# Side-chain swaps in a minibinder against a Deinococcus response regulator

Our target was a response regulator from Deinococcus.

Target sequence: MAVDQWGEARIPLIRQVLIVEDSAADTLLLEMAFAEQAPDVEVHSVIDGTTAVARCLSSDPPQLVVLDMHLPGEAGWDVLASLRRNVGASLQVVCWSSHAHPDEVQAVLDQGALAYLEKPLGLTGFADLVDTILTL

Starting binder: NKHKEKIEIFIQKLRKLVQIVIKMIKEAEESGASDEILEELSELLEYVIDLIEQFEELLKGNIKEIKVNKKHLRMMFRILKIYEEEEEEQ

Structure prediction before any mutation:
């Protein structure tokens, strides 16, 4: 958390979030939580890393990406590396997965991910997850 | 596929939500709720039924994308969260 000279937290304004996730159920659960916790945030989703990069390079890019670590045929750290190469270091990325592995966590944090979060089991967990994501 | 099983489980959660909304409509009618409240609950019911149909089509491979409505997603989340918490207390 960045703090200005007045002691106030300086959290980047997030207008648009991109979910990179191939599970329609997980996508919908996260979308529902965003709709409740942050109704003013525009939320979009894509199912693979190539489309995520293209979306981030578009004329209306997201400020935050929520990246699934286990997309079909793609490791999440490879997608994050591609985002860094093509879009840049200023893009905010939060990684999430059903199963956190210590090697994966370290790899994405080393590449500048804001956090590595575990997918929750219930809807209260999804609300908490969104609140966590928006206060990083 | 693992995704098919997860989608099937989620459809069952949505079917349970249909029953909850039907019960909410019946209780609202019995308590004399306004036409606006009844209309909102009816629209939500239609929306949840449509979502179930979309997920069923997704399982069949007939569609690739689920279309959503932020207002109804918000209502769904609130209702599902309450009932999820109540079930855990048993």
């Amino acid at each position: 958390m960045a703090v200005d000279q007045w002691g106030e937290a300086r959290i980047p304004l997030i207008r648009q979030v991109l979910i990179v996730e191939d599970s329609a159920a997980d996508t919908l659960l996260l979308e529902m939580a965003f709709a409740e916790q942050a109704p003013d945030v525009e939320v979009h989703s894509v199912i693979d890393g190539t489309t995520a990069v293209a979306r981030c390079l578009s004329s209306d890019p997201p400020q935050l990406v929520v990246l699934d670590m286990h997309l079909p045929g793609e490791a999440g750290w490879d997608v994050l590396a591609s985002l860094r190469r093509n879009v840049g270091a200023s893009l905010q990325v939060v990684c999430w997965s059903s199963h956190a592995h210590p090697d994966e966590v370290q790899a994405v944090l080393d590449q500048g991910a804001l956090a590595y979060l575990e997918k929750p089991l219930g809807l209260t967990g999804f609300a908490d997850l969104v609140d966590t994501i928006l206060t990083l | 596929n693992k995704h098919k099983e997860k989608i099937e489980i989620f459809i069952q959660k949505l079917r349970k939500l249909v029953q909850i909304v039907i019960k909410m409509i019946k209780e609202a009618e019995e308590s004399g709720a306004s036409d606006e409240i009844l209309e909102e609950l009816s629209e939500l019911l239609e929306y949840v039924i449509d979502l179930i149909e979309q997920f069923e089509e997704l399982l069949k491979g007939n569609i690739k994308e689920i279309k959503v409505n932020k207002k109804h997603l918000r209502m769904m989340f609130r209702i599902l969260k309450i009932y999820e918490e109540e079930e855990e207390e048993q």

Every structure here, and every effect of a swap, came from computational prediction rather than measurement.

## Round 1: H3N

We began in the binder's first helix, where His3 hydrogen-bonded to the target's Asp22 and rested against Ser23. Asparagine was expected to leave affinity about the same, so the starting design remained the running best. Asn3 kept only the Ser23 contact, suggesting that the hydrogen bond contributed little.

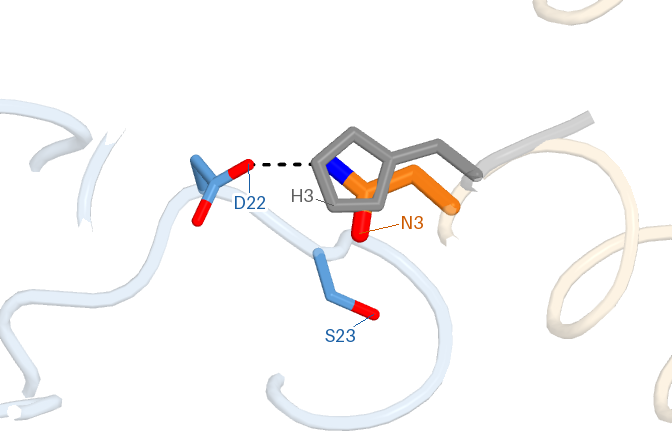
H3N beside target Asp22 and Ser23, with the old side chain gray, the new one orange and the target's residues blue. Only one of the repeated predictions is pictured each time, with dashes for its possible hydrogen bonds; some don't hold up in repeat predictions, and the text doesn't count them.

## Round 2: L73S

Over in the binder's third helix, Leu73 nestled against target Leu28, Glu31 and Met32. Swapping it for serine was expected to reduce affinity sharply. Ser73 reached only Met32, and a small polar group was probably a poor cover for this largely greasy patch.

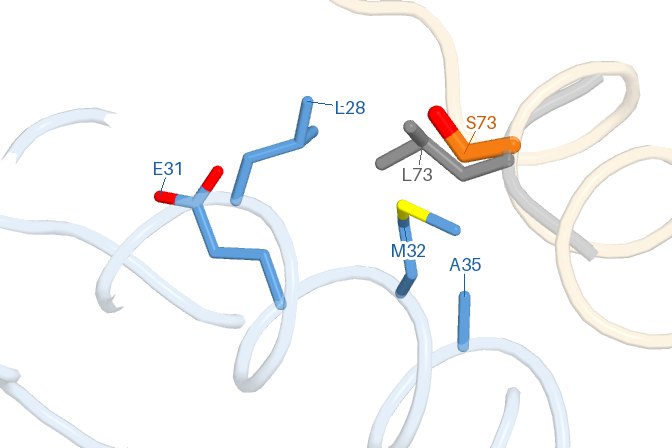
L73S with target Leu28, Glu31, Met32 and Ala35.

## Round 3: L58M

Leu58, in the binder's second helix, only grazed target Ala24. Methionine here was expected to enhance affinity, and this design became the running best. Met58 settled against Ala24, while binder Lys6 added packing against target Asp26. The longer, unbranched side chain plausibly bridged a gap that leucine had left open.

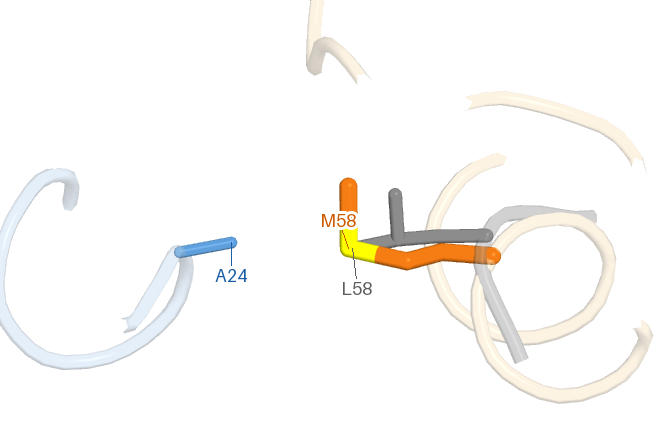
L58M next to target Ala24.

## Round 4: L73S

With Met58 in place, serine again replaced binder Leu73, which touched target Leu28, Glu31 and Met32. Predicted affinity fell steeply. Ser73 held only Met32, and binder Phe10 lost its own contact with that residue. Small gains elsewhere, including binder Phe77 meeting target Phe126, apparently could not make up for the leucine.

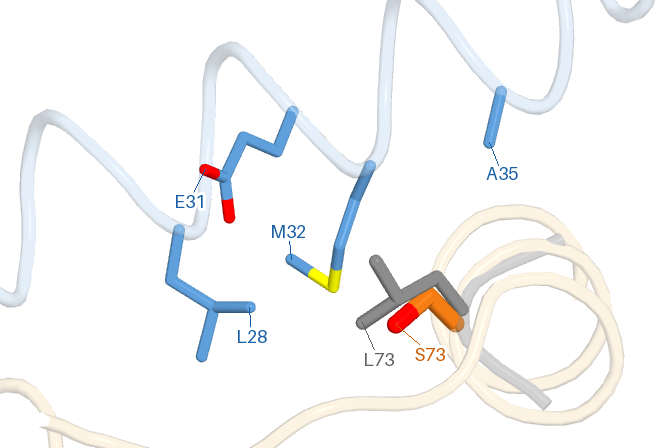
L73S facing target Leu28, Glu31, Met32 and Ala35.

## Round 5: L73F

The same leucine, lying across target Leu28, Glu31 and Met32, next became phenylalanine. This was expected to reduce affinity greatly. The binder could no longer be placed reliably on the target, so we had no new contacts to interpret. Perhaps the rigid ring was too bulky for the space.

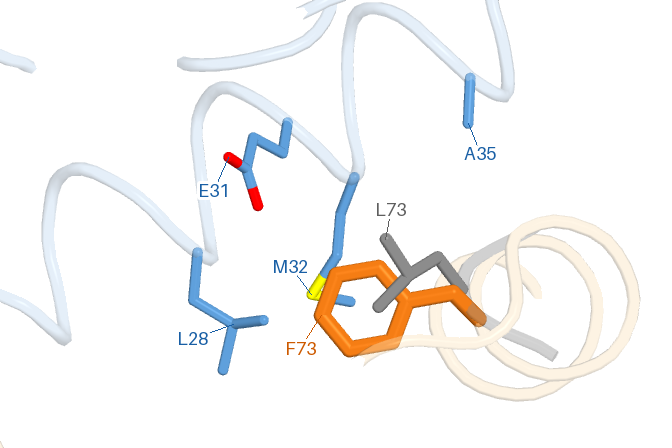
L73F with target Leu28, Glu31, Met32 and Ala35.

## Round 6: E84I

Farther along the binder's third helix, Glu84 lay against target Gly122 and Leu123 and hydrogen-bonded to the Leu123 backbone. With isoleucine, expected affinity hardly moved, and the swap was not kept. Ile84 made no lasting contact, but binder Glu85 picked up a hydrogen bond to that same backbone. Among several shifts, this one may have offset the loss.

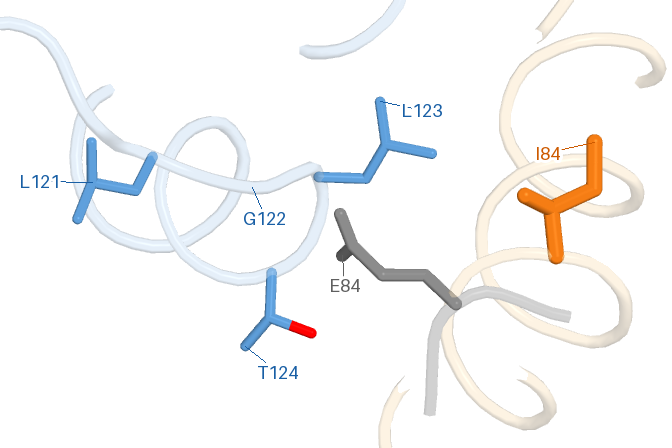
E84I near target Leu121, Gly122, Leu123 and Thr124.

## Round 7: M76L

Met76, also in the binder's third helix, leaned on target Met32. The change to leucine was expected to reduce affinity. Leu76 still touched Met32, but binder Phe10 lost that contact, and binder Leu73 traded target Leu28 for Ala35. A branched side chain may have unsettled the packing around it.

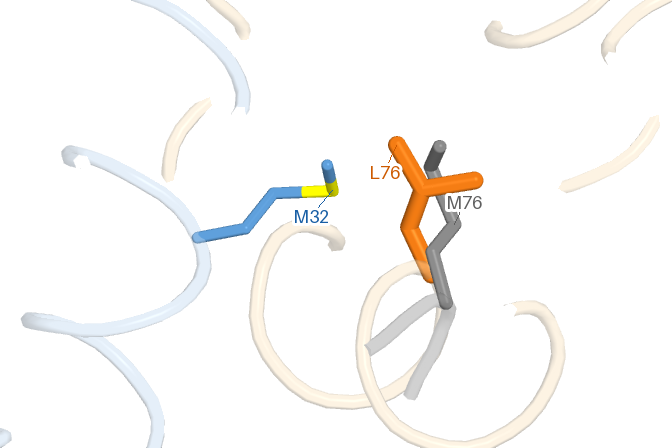
M76L beside target Met32.

## Round 8: K26E

This swap reversed the charge of binder Lys26, a first-helix residue with no consistent target contact. Affinity was expected to stay much as it was, and the running best stood. The glutamate found no partner either, so the position was presumably too remote for its charge to matter.

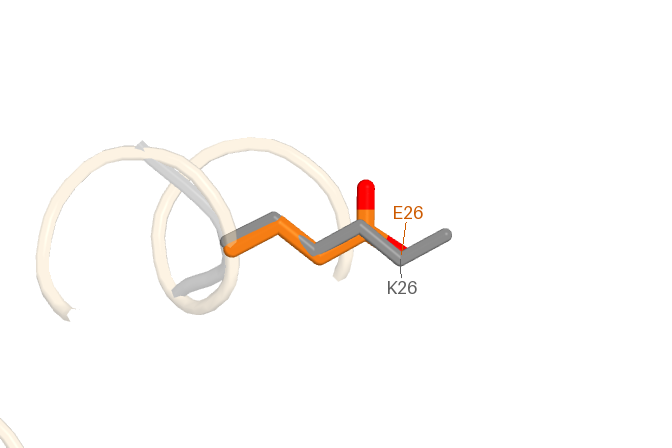
K26E, with no target residue near enough to draw.

## Round 9: H3N

Asparagine replaced binder His3 again, now in the Met58 design, where histidine hydrogen-bonded to target Asp22 and touched Ser23. No appreciable change in affinity was predicted, and histidine stayed. Asn3 merely brushed both residues, another sign that this edge of the interface was forgiving.

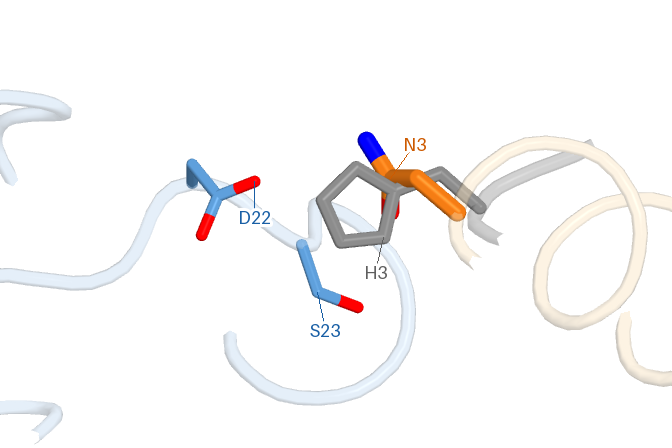
H3N alongside target Asp22 and Ser23.

## Round 10: L73A

Binder Leu73, still against target Leu28, Glu31 and Met32, was trimmed to alanine. That was expected to reduce affinity, though less severely than serine or phenylalanine. Like serine, Ala73 reached only Met32. Its nonpolar methyl and its preference for helices may have softened the loss, as may a new contact between binder Val68 and target Leu28.

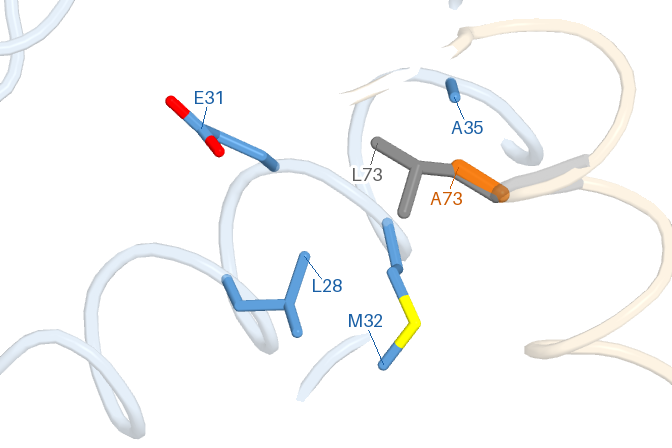
L73A with target Leu28, Glu31, Met32 and Ala35.

## Round 11: E84L

Leucine then took the place of binder Glu84, which touched target Gly122 and hydrogen-bonded to the Leu123 backbone. Expected affinity went down. Leu84 packed against Leu123, but its side chain could not form the hydrogen bond. This time binder Glu85 supplied no substitute, which might explain why leucine fared worse than isoleucine.

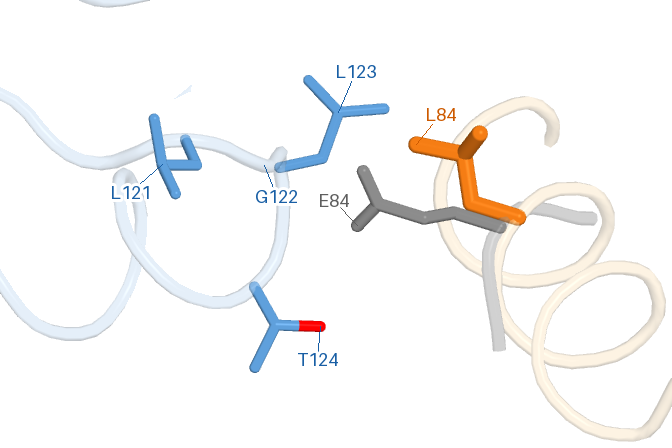
E84L beside target Leu121, Gly122, Leu123 and Thr124.

## Round 12: L51M

In the running best, second-helix Leu51 just skimmed target Leu28. Putting methionine there was expected to reduce affinity. Met51 actually made fuller contact with Leu28, and nothing was lost elsewhere, so the contacts did not explain the result.

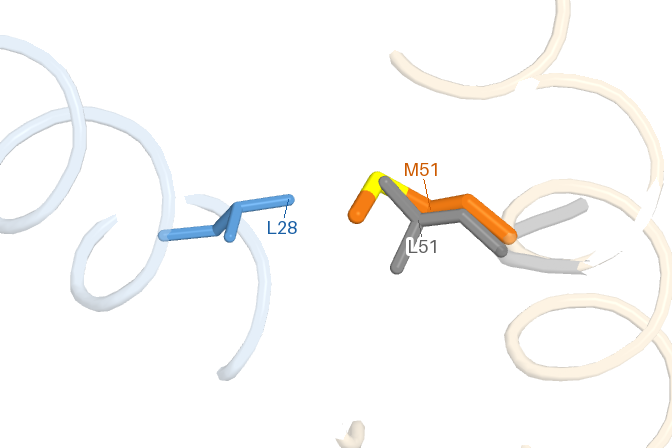
L51M next to target Leu28.

## Round 13: F10P

Phe10, in the binder's first helix, spread its ring over target Ala25, Leu28, Leu29 and Met32. Proline brought a large reduction in predicted affinity. Pro10 touched only Ala25, binder His3 let go of target Asp22, and binder Lys6 formed a salt bridge there instead. Proline probably did double damage, removing a broad hydrophobic surface and straining the helix.

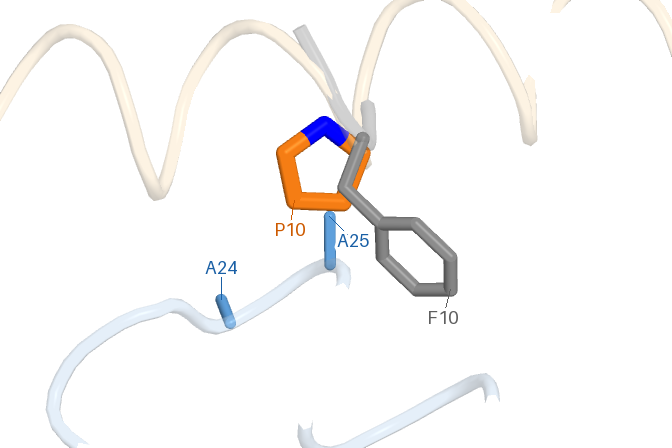
F10P near target Ala24 and Ala25, with the old binder overlaid on the new pose.

## Round 14: K6Y

One helical turn away, binder Lys6 lay against target Ala25 and Asp26, forming a salt bridge with the aspartate. Tyrosine was expected to reduce affinity substantially. Tyr6 touched both residues and hydrogen-bonded to Asp26, but binder His3 lost target Asp22 and binder Phe10 lost target Met32. The missing charge pair and the ring's bulk may both have contributed.

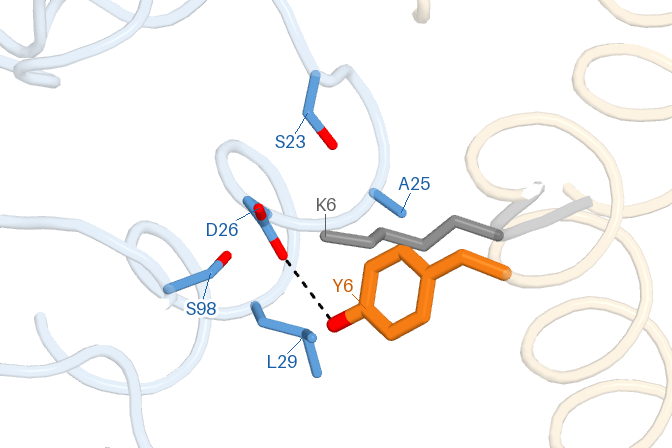
K6Y among target Ser23, Ala25, Asp26, Leu29 and Ser98.

## Round 15: R74A

Arg74, in the binder's third helix, touched target Ala35 and Pro39, hydrogen-bonded to the Ala35 backbone and formed a salt bridge with Glu36. Cutting it back to alanine was expected to enhance affinity greatly, making L58M+R74A the running best.

Ala74 sat against Ala35 and Glu36. Binder Val68 gained target Leu28, binder Phe77 gained target Phe126, and binder Lys70 moved its hydrogen bond from the backbone of target Pro39 to that of Val43, while some other packing was lost. The small, helix-friendly alanine may have let the helix seat more comfortably. Each of those gains elsewhere had also appeared in rounds without improvement, so none alone explained this one.

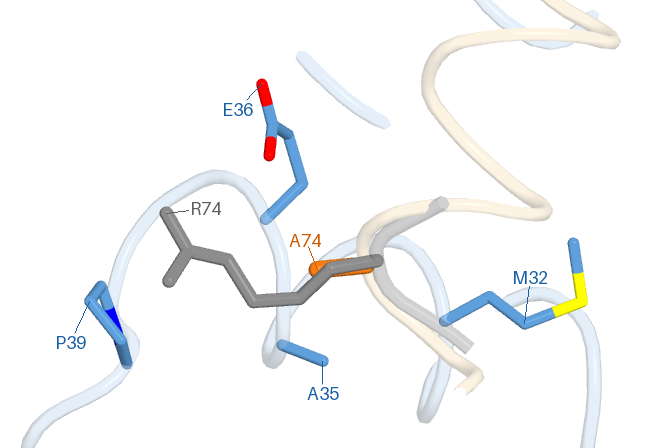
R74A with target Met32, Ala35, Glu36 and Pro39.

## Round 16: L73S

Next to the new alanine, binder Leu73 now touched target Glu31 and Met32, and it was swapped for serine. Once more, the prediction was a steep drop in affinity. Ser73 retained only Met32, binder Leu51 lost target Leu28, and binder Lys70 returned to its earlier backbone partners. Leucine's nonpolar bulk seemed just as necessary in this setting.

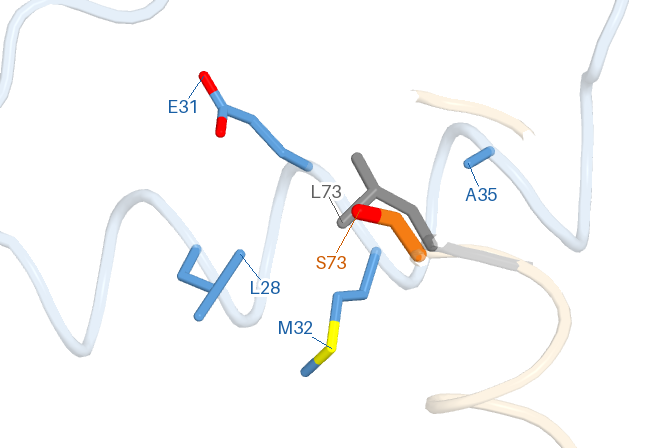
L73S amid target Leu28, Glu31, Met32 and Ala35.

## Round 17: Q12E

Gln12, in the binder's first helix, had no stable contact with the target. Glutamate was expected to make little difference to affinity and was not carried forward. Glu12 also stayed clear of the target, which probably accounted for the indifference.

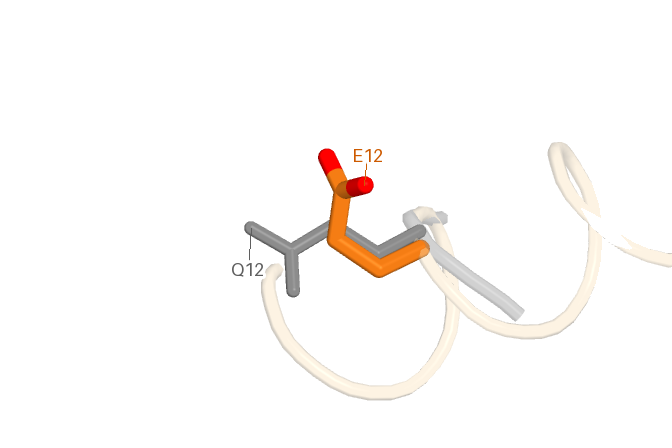
Q12E, with no target residue close enough to show.

## Round 18: M58E

Binder Met58, resting on target Ala24, became glutamate. The swap was expected to reduce affinity. Glu58 scarcely reached Ala24, binder Val68 lost target Leu28, and binder Lys70 slipped back to its earlier partners. A carboxylate likely preferred water to alanine's methyl group, consistent with methionine helping through nonpolar reach.

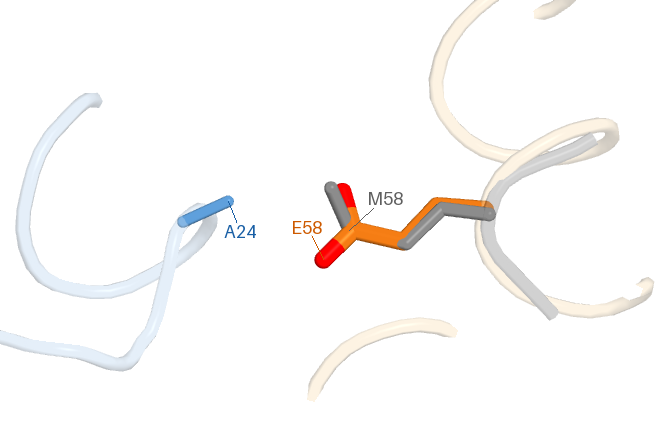
M58E beside target Ala24.

## Round 19: M76L

Leucine again replaced binder Met76, which packed against target Met32, this time with Ala74 present. Predicted affinity declined. Leu76 kept Met32 and binder Leu80 joined it there, while binder Lys81 lost target Thr124. The surrounding shifts differed from those in round 7, leaving the cause uncertain, though methionine's flexibility may simply have fitted better.

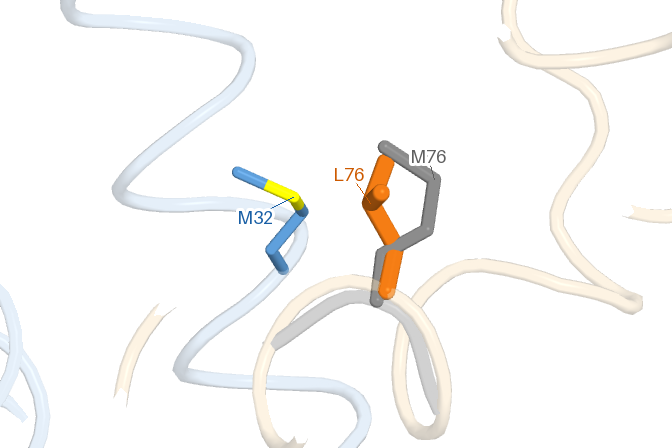
M76L against target Met32.

## The final design: L58M+R74A

The best design overall carried L58M+R74A. Together, these swaps were expected to enhance affinity greatly over the start, and the interface was predicted with confidence.

Final binder: NKHKEKIEIFIQKLRKLVQIVIKMIKEAEESGASDEILEELSELLEYVIDLIEQFEEMLKGNIKEIKVNKKHLAMMFRILKIYEEEEEEQ

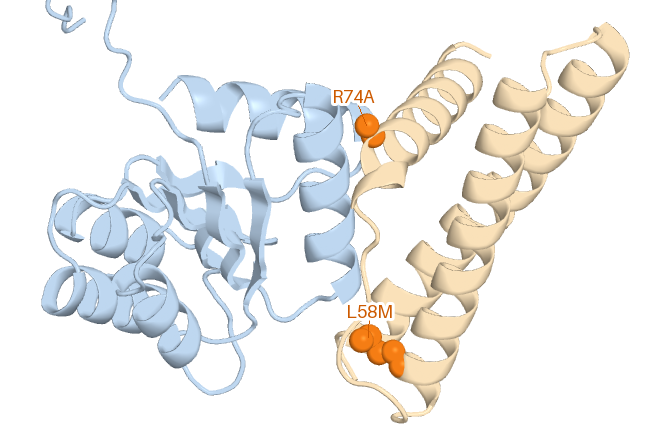
The whole final complex, with the target pale blue, the binder pale orange and the L58M+R74A side chains as orange spheres.

## What this target wanted from a binder

Above all, the predictions favored well-fitted nonpolar cover for the target helix bearing Ala24, Ala25, Leu28, Leu29 and Met32. On the binder, that meant keeping Phe10, leucine at 51 and 73, and methionine at 58 and 76. Leucine and methionine were not interchangeable, and the preference depended on the site. Binder Phe55 and Phe77 also covered hydrophobic surface, the latter extending to target Leu123 and Phe126, but neither was varied.

Around that core, the predictions favored a positive binder Lys6 opposite target Asp26 and, more tentatively, a hydrogen bond from binder Glu84 or Glu85 to the target's Leu123 backbone. At binder position 74 they strongly preferred a small alanine, even at the price of a salt bridge. Binder positions 3, 12 and 26 tolerated the swaps tried.

The binder changes to avoid, by these predictions, were a small, polar or aromatic residue at 73, proline at 10, tyrosine at 6, glutamate at 58, methionine at 51, and leucine at 76 or 84.